Engineer: The target is a bacterial rhodanese domain-containing protein: MEHISADELHNRVANLSSEDLILDVRSPSEFNEGHIEGAQNTPHEEVTSEVDGLKTYKTVYVHCKMGGRAKMAAEALEGAGLENIVCVSDGGMQRWTDMGWPMVK

The starting antibody Fv, numbered sequentially along each chain, is: VH: EVQLVESGGGLVQPGGSLRLSCAASGFTFDFNPMHWVRQAPGKGLEWVASILAFIGRTSYADSVKGRFTISADTSKNTAYLQMNSLRAEDTAVYYCAREFLDEDDDDDDDGLYLYWGQGTLVTVSS VL: DIQMTQSPSSLSASVGDRVTITCRASQSIYNFLAWYQQKPGKAPKLLIYSQGSLASGVPSRFSGSRSGTDFTLTISSLQPEDFATYYCQQDNPLYPLTFGQGTKVEIK

Co-folded model of the target and the binder:
Amino acid sequence: MEHISADELHNRVANLSSEDLILDVRSPSEFNEGHIEGAQNTPHEEVTSEVDGLKTYKTVYVHCKMGGRAKMAAEALEGAGLENIVCVSDGGMQRWTDMGWPMVK
Amino acid sequence: EVQLVESGGGLVQPGGSLRLSCAASGFTFDFNPMHWVRQAPGKGLEWVASILAFIGRTSYADSVKGRFTISADTSKNTAYLQMNSLRAEDTAVYYCAREFLDEDDDDDDDGLYLYWGQGTLVTVSS
Amino acid sequence: DIQMTQSPSSLSASVGDRVTITCRASQSIYNFLAWYQQKPGKAPKLLIYSQGSLASGVPSRFSGSRSGTDFTLTISSLQPEDFATYYCQQDNPLYPLTFGQGTKVEIK
């Protein structure tokens, strides 16, 4: 699967369409404190329950706070048969917050 | 609460075989990779093999390819290392290790780290 | 494979000294770098994960930092219990685990 940084995700965000999904695998509490607009939240422990729905997207960008949960979630999803994954494995919402990039609540 | 217990080490002649086990407790065997890492006497740490048990993905160091096979039994929370065609240079303490996420709320990092067993000694000698 | 080049291979130091150990990765490993301490006859013990996060129960005199593919473990004031061998370890998802060759910290 492809691996990108949070900076690369930020560069791509303006060009994503409704065919793409940003999947935030942090806790619901972290998500509610601020997240990328349009992101869906599924905690990393629960991601395999969503595989069938995730297969409908062209590309699923998996991210978390700093990359660790994203790596685990992306590997679990790949093992459950998802093939359209891009893992945000260097940074995440910590980098997003540090750079002051747009977020919603 | 998490424990990894290696077993199956011992003395074996060159060309012989051993099967190592890594029994895990305190967590459910899941998507997290399990690894075998060895350390020859007076030497550094050397990765040997990895498995993602849910998907059956395995990988091996070049020094052991074709001789060693990593496997897992998720119903027993146990990983295995089948070692065939053993050589003197395979003499080492063999550790099993599992990747963990830091789950402590005070540490908001998505950190991955290895949790280690205590090791089992394999000696390959005539 | 990703090579981890760790330096120095050994050093001698006194209690109270500032100690710096470096690892260089041959390719990007993102933030997936850990530092371990190992004493003779024992399994490695985690010190630092995610390049700079301090593991639970590890004294604040230990710190880690990153500049690109260069990673540093610093012990700000060496204590008697810190005489050990230190290893860096990378876990980039695209590559097998690799370790630095180790740095033995000895009493001067």

Analyst: Every structure here is predicted, and every verdict on binding is computed from those models rather than measured.

Engineer: The first mutant has two light-chain swaps, Y to F at position L:30 and P to L at position L:93. What happens?

Analyst: The pair is predicted to stabilize the complex, and this mutant becomes the parent. The starting antibody has no reliable placement on the target. Now L:F30, in CDR-L1, rests against target D90, and L:L93, in CDR-L3, meets target M72 on a helix. Leucine suits methionine's nonpolar side chain, though this mutant cannot separate the two swaps.

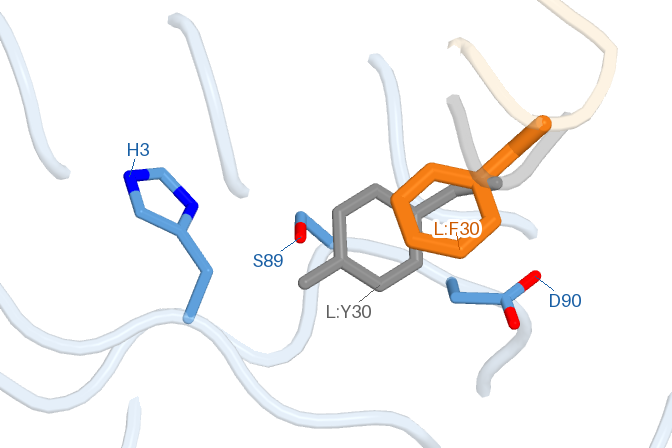
Y to F at position L:30, with the old side chain gray, the new one orange, and target H3, S89 and D90 blue. Throughout, dashed lines are the polar contacts of just the one model drawn; the text goes by what most predictions agree on, which may be fewer bonds.

Engineer: What about the heavy chain, with N to S at position H:32 and G to Y at position H:111?

Analyst: That is predicted to be strongly deleterious. In the parent, H:N32 of CDR-H1 touches target M72, while H:G111 of CDR-H3 has no consistent partner. The mutant no longer docks convincingly. Serine may be too short, or the loop may need glycine's flexibility.

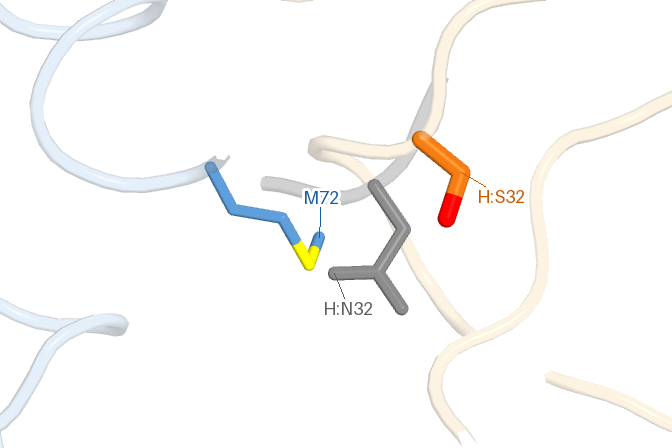
N to S at position H:32, beside target M72.

Engineer: And L to S at position L:93 alone?

Analyst: It is predicted to destabilize the complex. The binding mode becomes uncertain, probably because a small polar serine cannot replace leucine's hydrophobic contact with target M72.

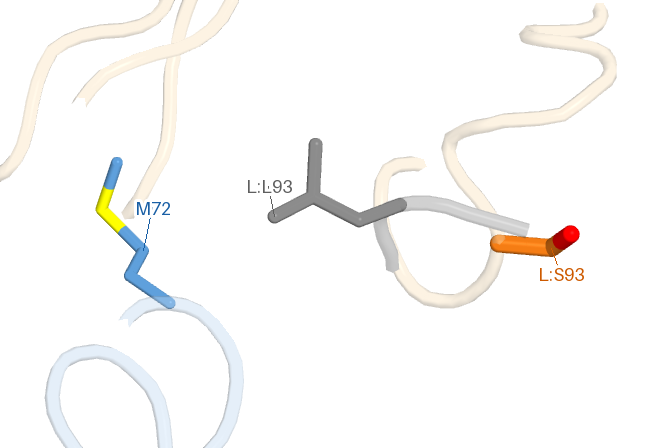
L to S at position L:93, overlaid on the parent's pose near target M72.

Engineer: Suppose we reverse one swap, with F to Y at position L:30.

Analyst: The reversal is predicted to be deleterious. Phenylalanine lies against target D90, whereas the tyrosine mutant finds no dependable pose, so L:F30 matters in its own right. The only difference is a hydroxyl, which may be costly to accommodate here.

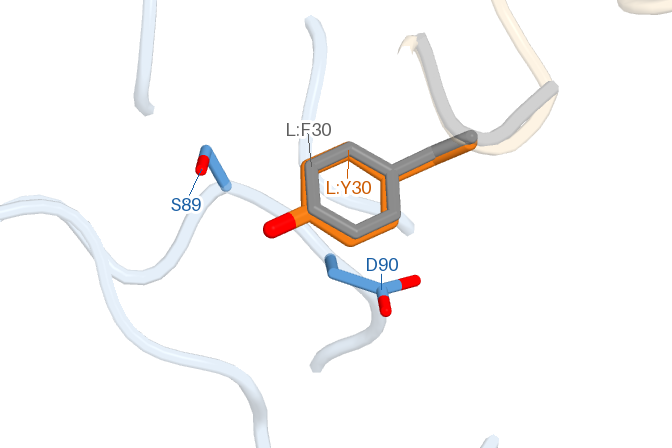
F to Y at position L:30, with target S89 and D90.

Engineer: How about F to W at position L:30 with F to Y at position L:32?

Analyst: Together they are predicted to destabilize the complex. The parent's L:F32 covers target G67, G68 and K71, while L:F30 meets target D90. With both CDR-L1 rings changed, the placement is unreliable. Each swap adds size and a polar group, and either could be responsible.

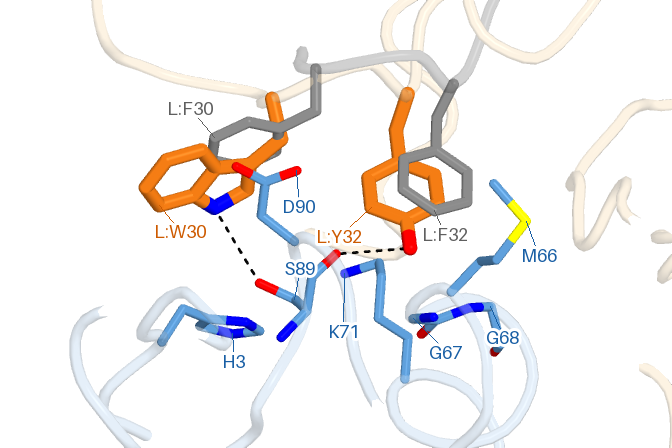
F to W at position L:30 and F to Y at position L:32, near target G67, G68, K71 and D90.

Engineer: What do E to Q at position H:103 and F to I at position L:30 do?

Analyst: They are predicted to be neutral, so the parent stays. H:Q103 keeps the contact with target R69 while removing a negative charge near target E45, and L:I30 still touches target D90. Both swaps may be harmless, or reduced repulsion may offset the loss of the ring.

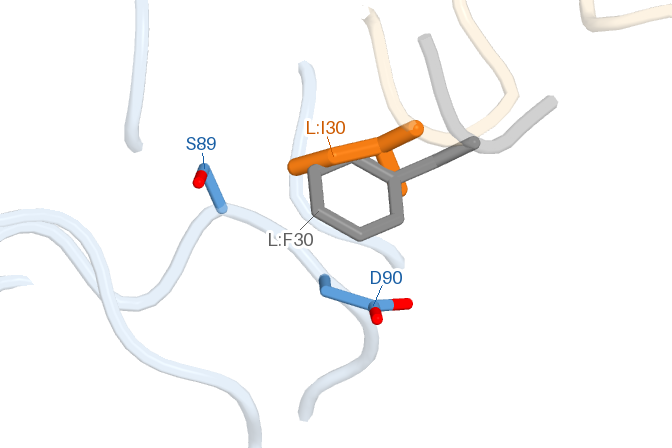
F to I at position L:30, with target S89 and D90.

Engineer: And L to K at position H:52?

Analyst: This is predicted to destabilize the complex severely. H:L52, in CDR-H2, sits against target A76, and lysine leaves the docking unresolved. Alanine's methyl group offers nothing to compensate a charge, which is a likely reason.

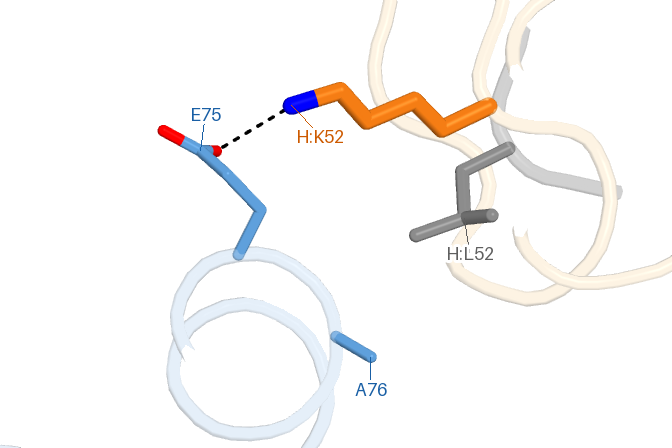
L to K at position H:52, near target E75 and A76.

Engineer: Within CDR-H3, what about D to L at position H:108 and L to H at position H:112?

Analyst: The combination is predicted to be highly deleterious. H:D108 only grazes target K65 and M66, while H:L112 lies against target M72. The mutant has no trustworthy pose. A polar histidine may suit the methionine poorly, but losing the aspartate could also alter the loop.

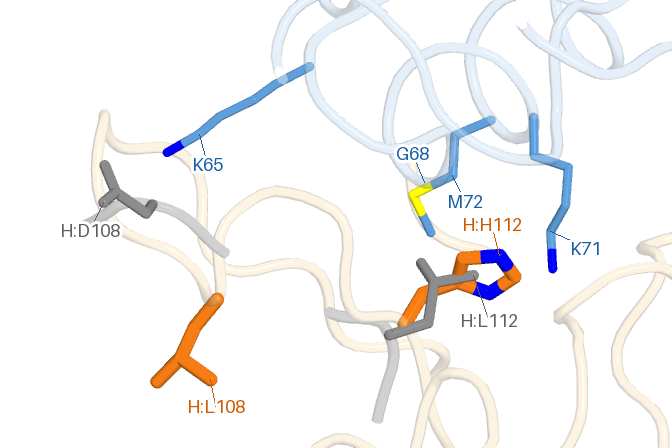
D to L at position H:108 and L to H at position H:112, with target K65, G68, K71 and M72.

Engineer: Take L to V at position H:52 with F to Y at position L:32.

Analyst: These are predicted to destabilize the complex greatly. No clear pose replaces the parent's contacts with target A76 and with target G67, G68 and K71. Valine may fall short of the alanine. L:Y32 has now appeared in two weaker predictions, but never alone.

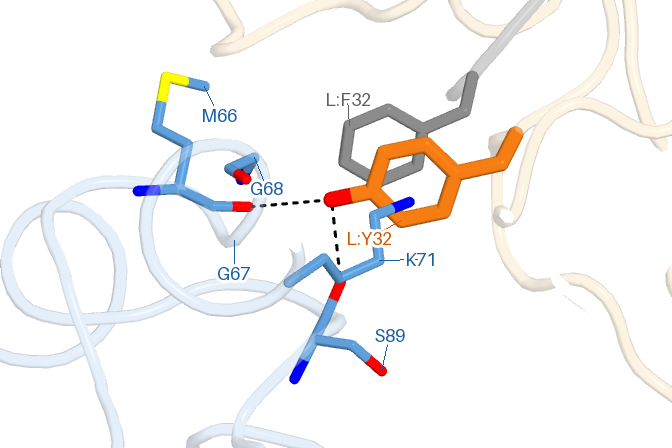
F to Y at position L:32, near target G67, G68 and K71.

Engineer: What does N to L at position L:92 do?

Analyst: It is predicted to be beneficial, giving a new parent. L:N92 hydrogen-bonds to target K71, whereas leucine leans on target H3 in a strand. L:L94 gains contact with target E75, while H:L101 loses target M72 and L:F32 loses target G67. Packing against the histidine, with these accompanying shifts, apparently outweighs the hydrogen bond.

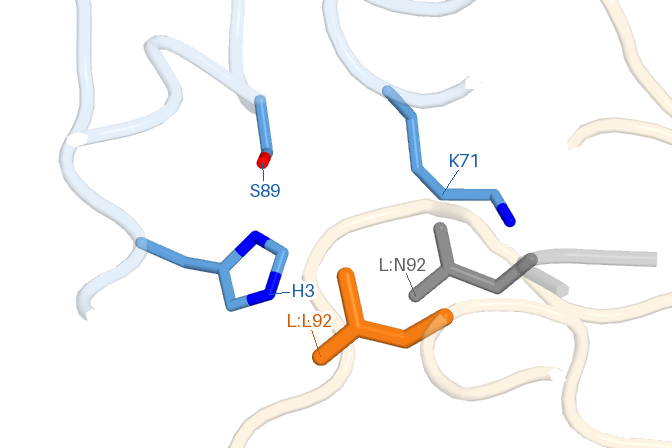
N to L at position L:92, with target H3, K71 and S89.

Engineer: How do N to R at position H:32 and F to Q at position L:32 fare?

Analyst: They are predicted to be neutral and are not kept. H:R32 still meets target M72. L:Q32 trades ring packing for hydrogen bonds to target K71 and the backbone of target S89. Elsewhere, H:R57 gains a salt bridge to target E78, but H:F31 loses target M72, among other shifts. The gains and losses seem to balance.

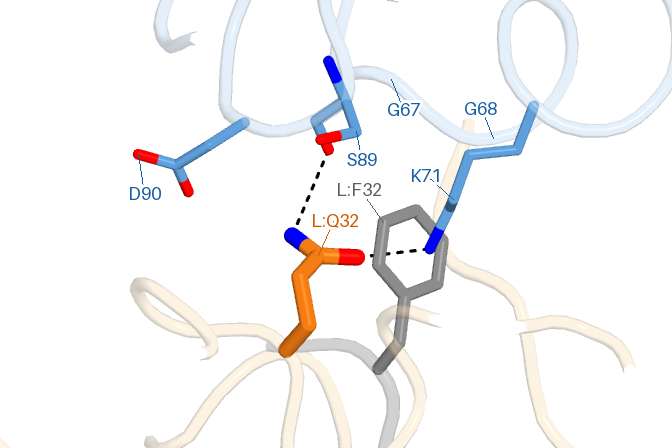
F to Q at position L:32, near target G68, K71 and S89.

Engineer: And I to V at position H:55 with F to W at position L:32?

Analyst: This mutant is predicted to stabilize the complex greatly, and both swaps enter the parent. L:W32 retains target G68 and K71, adds target G67, and hydrogen-bonds to the backbone of target S89. Glycines leave room for a broad ring, and tryptophan can both pack and donate a hydrogen bond. H:V55 keeps target G79 and A80 but loses target T48. L:L93 also gains target H3, and L:L94 gains target M72. The tryptophan's chemistry is suggestive, but neither swap is tested alone.

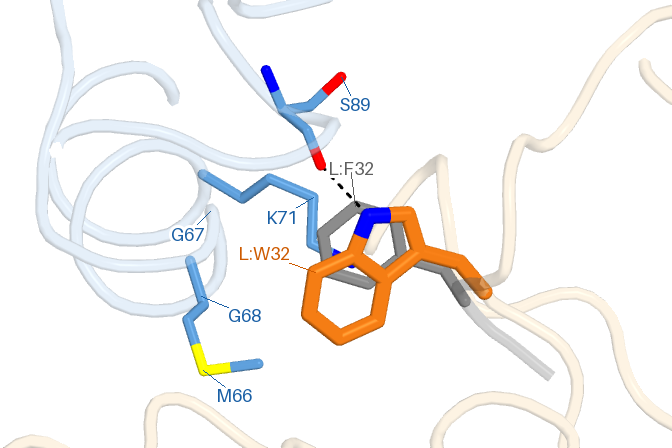
F to W at position L:32, with target G67, G68, K71 and S89.

Engineer: What about G to Y at position H:111 with F to Y at position L:30?

Analyst: That pairing is predicted to be strongly deleterious. L:Y30 keeps target H3, I4 and D90 and even adds a hydrogen bond to the histidine's backbone. Position H:111 still has no steady partner. However, L:L93 loses target H3, and L:L94 loses target M72 and E75, so disturbed CDR-L3 packing may cost more than the new contacts return.

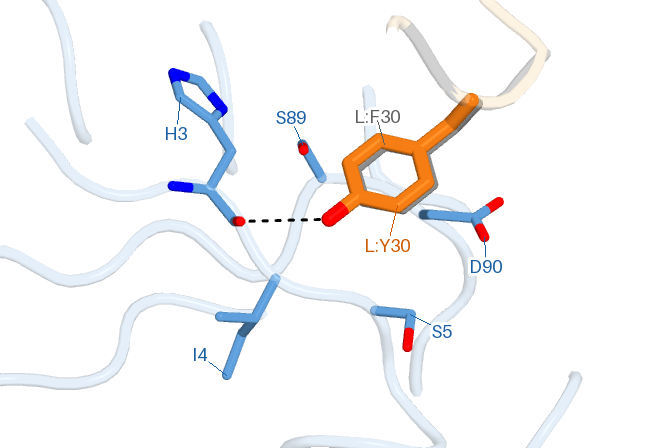
F to Y at position L:30, near target H3, I4 and D90.

Engineer: And L to I at position H:112?

Analyst: The swap is predicted to be neutral, and the parent keeps leucine. Isoleucine holds target M72 and adds target G68 and K71, while H:L52 loses target A76 and L:L93 loses target H3. Either aliphatic side chain appears to serve.

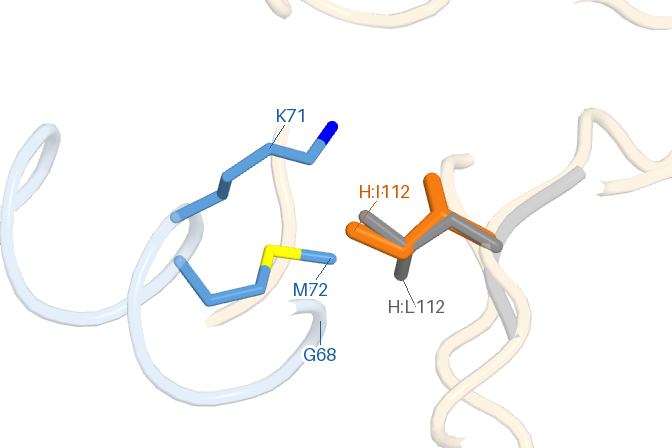
L to I at position H:112, with target G68, K71 and M72.

Engineer: What follows from L to M at position H:52 and D to A at position H:107?

Analyst: They are predicted to destabilize the complex. H:M52 reaches target E75 as well as A76, and position H:107 goes from brushing target R69 to brushing target K65. L:L94 loses target M72, but other contacts form, so the contacts give no clear explanation.

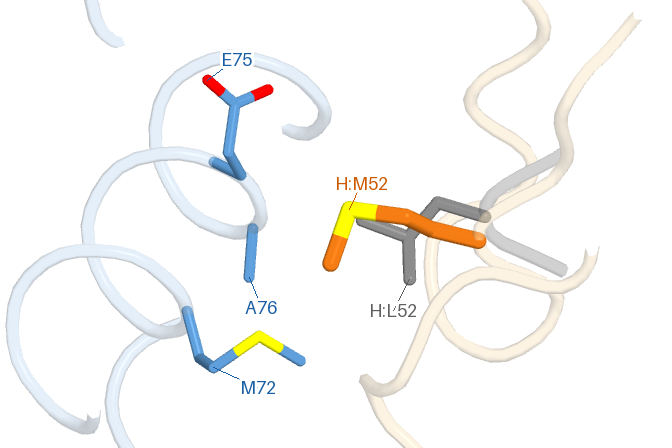
L to M at position H:52, near target M72, E75 and A76.

Engineer: Consider W to E at position L:32 with L to Y at position L:94.

Analyst: The effect is predicted to be severely deleterious. L:E32 forms a salt bridge with target K71, but sits near the like-charged target D90 and gives up tryptophan's packing and hydrogen bond. L:Y94 only skims target H3, whereas leucine covers target M72 and E75. The salt bridge seemingly cannot repay these combined losses.

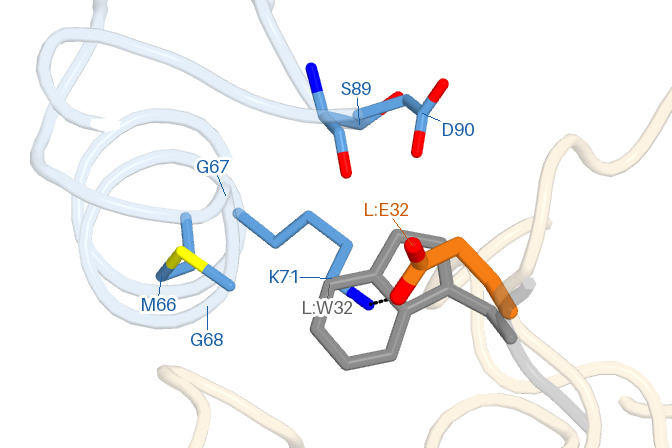
W to E at position L:32, with target K71, S89 and D90.

Engineer: And F to Q at position H:31 with R to M at position H:57?

Analyst: They are predicted to be neutral, leaving the parent unchanged. H:F31 touches target H44, E45, M72 and A76. Glutamine keeps only target E45, hydrogen-bonding to its backbone. H:M57 loses arginine's contact with target G79 and its salt bridge to target E78. The contacts don't explain why this costs so little.

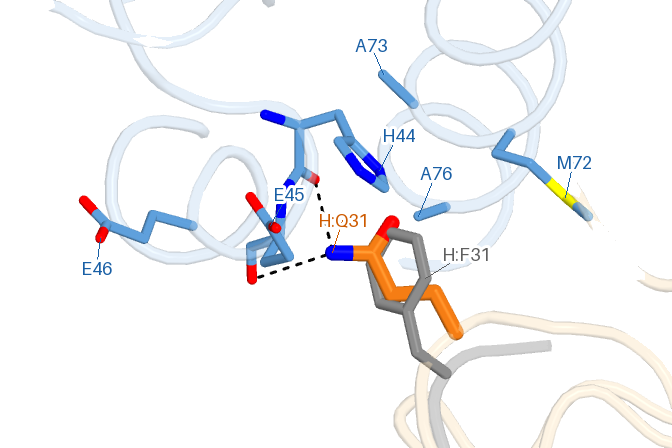
F to Q at position H:31, near target H44, E45, M72 and A76.

Engineer: Which design is best overall?

Analyst: The current parent, which is predicted to form a far more stable complex than the start. It carries H:V55, L:F30, L:W32, L:L92 and L:L93: VH: EVQLVESGGGLVQPGGSLRLSCAASGFTFDFNPMHWVRQAPGKGLEWVASILAFVGRTSYADSVKGRFTISADTSKNTAYLQMNSLRAEDTAVYYCAREFLDEDDDDDDDGLYLYWGQGTLVTVSS VL: DIQMTQSPSSLSASVGDRVTITCRASQSIFNWLAWYQQKPGKAPKLLIYSQGSLASGVPSRFSGSRSGTDFTLTISSLQPEDFATYYCQQDLLLYPLTFGQGTKVEIK

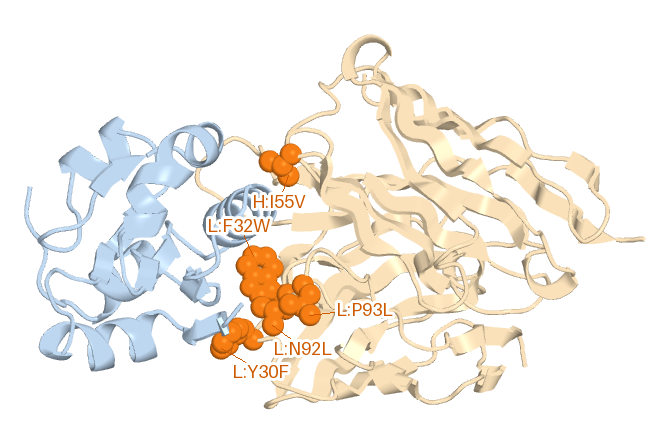
The final complex, with the target pale blue, the binder pale orange, and side chains that differ from the start as orange spheres.

Engineer: So what does this target want from a binder?

Analyst: The predictions favor nonpolar packing around target M72 and its helix. H:F31, H:N32, H:P33, H:L112 and L:L94 surround the methionine, with leucine or isoleucine acceptable at H:112. Further along, H:L52 meets target A76, and H:V55 meets target G79 and A80.

On the light chain, they favor hydrophobic L:F30, L:L92 and L:L93 around target H3, and a broad ring with a hydrogen-bond donor, L:W32, over target G67 and G68 and beside target S89. Positions H:31 and H:57 look more forgiving than their contacts suggest.

The models argue against lysine at H:52, serine at L:93 and tyrosine at L:30. Tyrosine at H:111, histidine at H:112, and glutamate or tyrosine at L:32 are also suspect, though they appear only in paired swaps. Trading packing for a hydrogen bond or salt bridge brings no predicted gain in these mutants.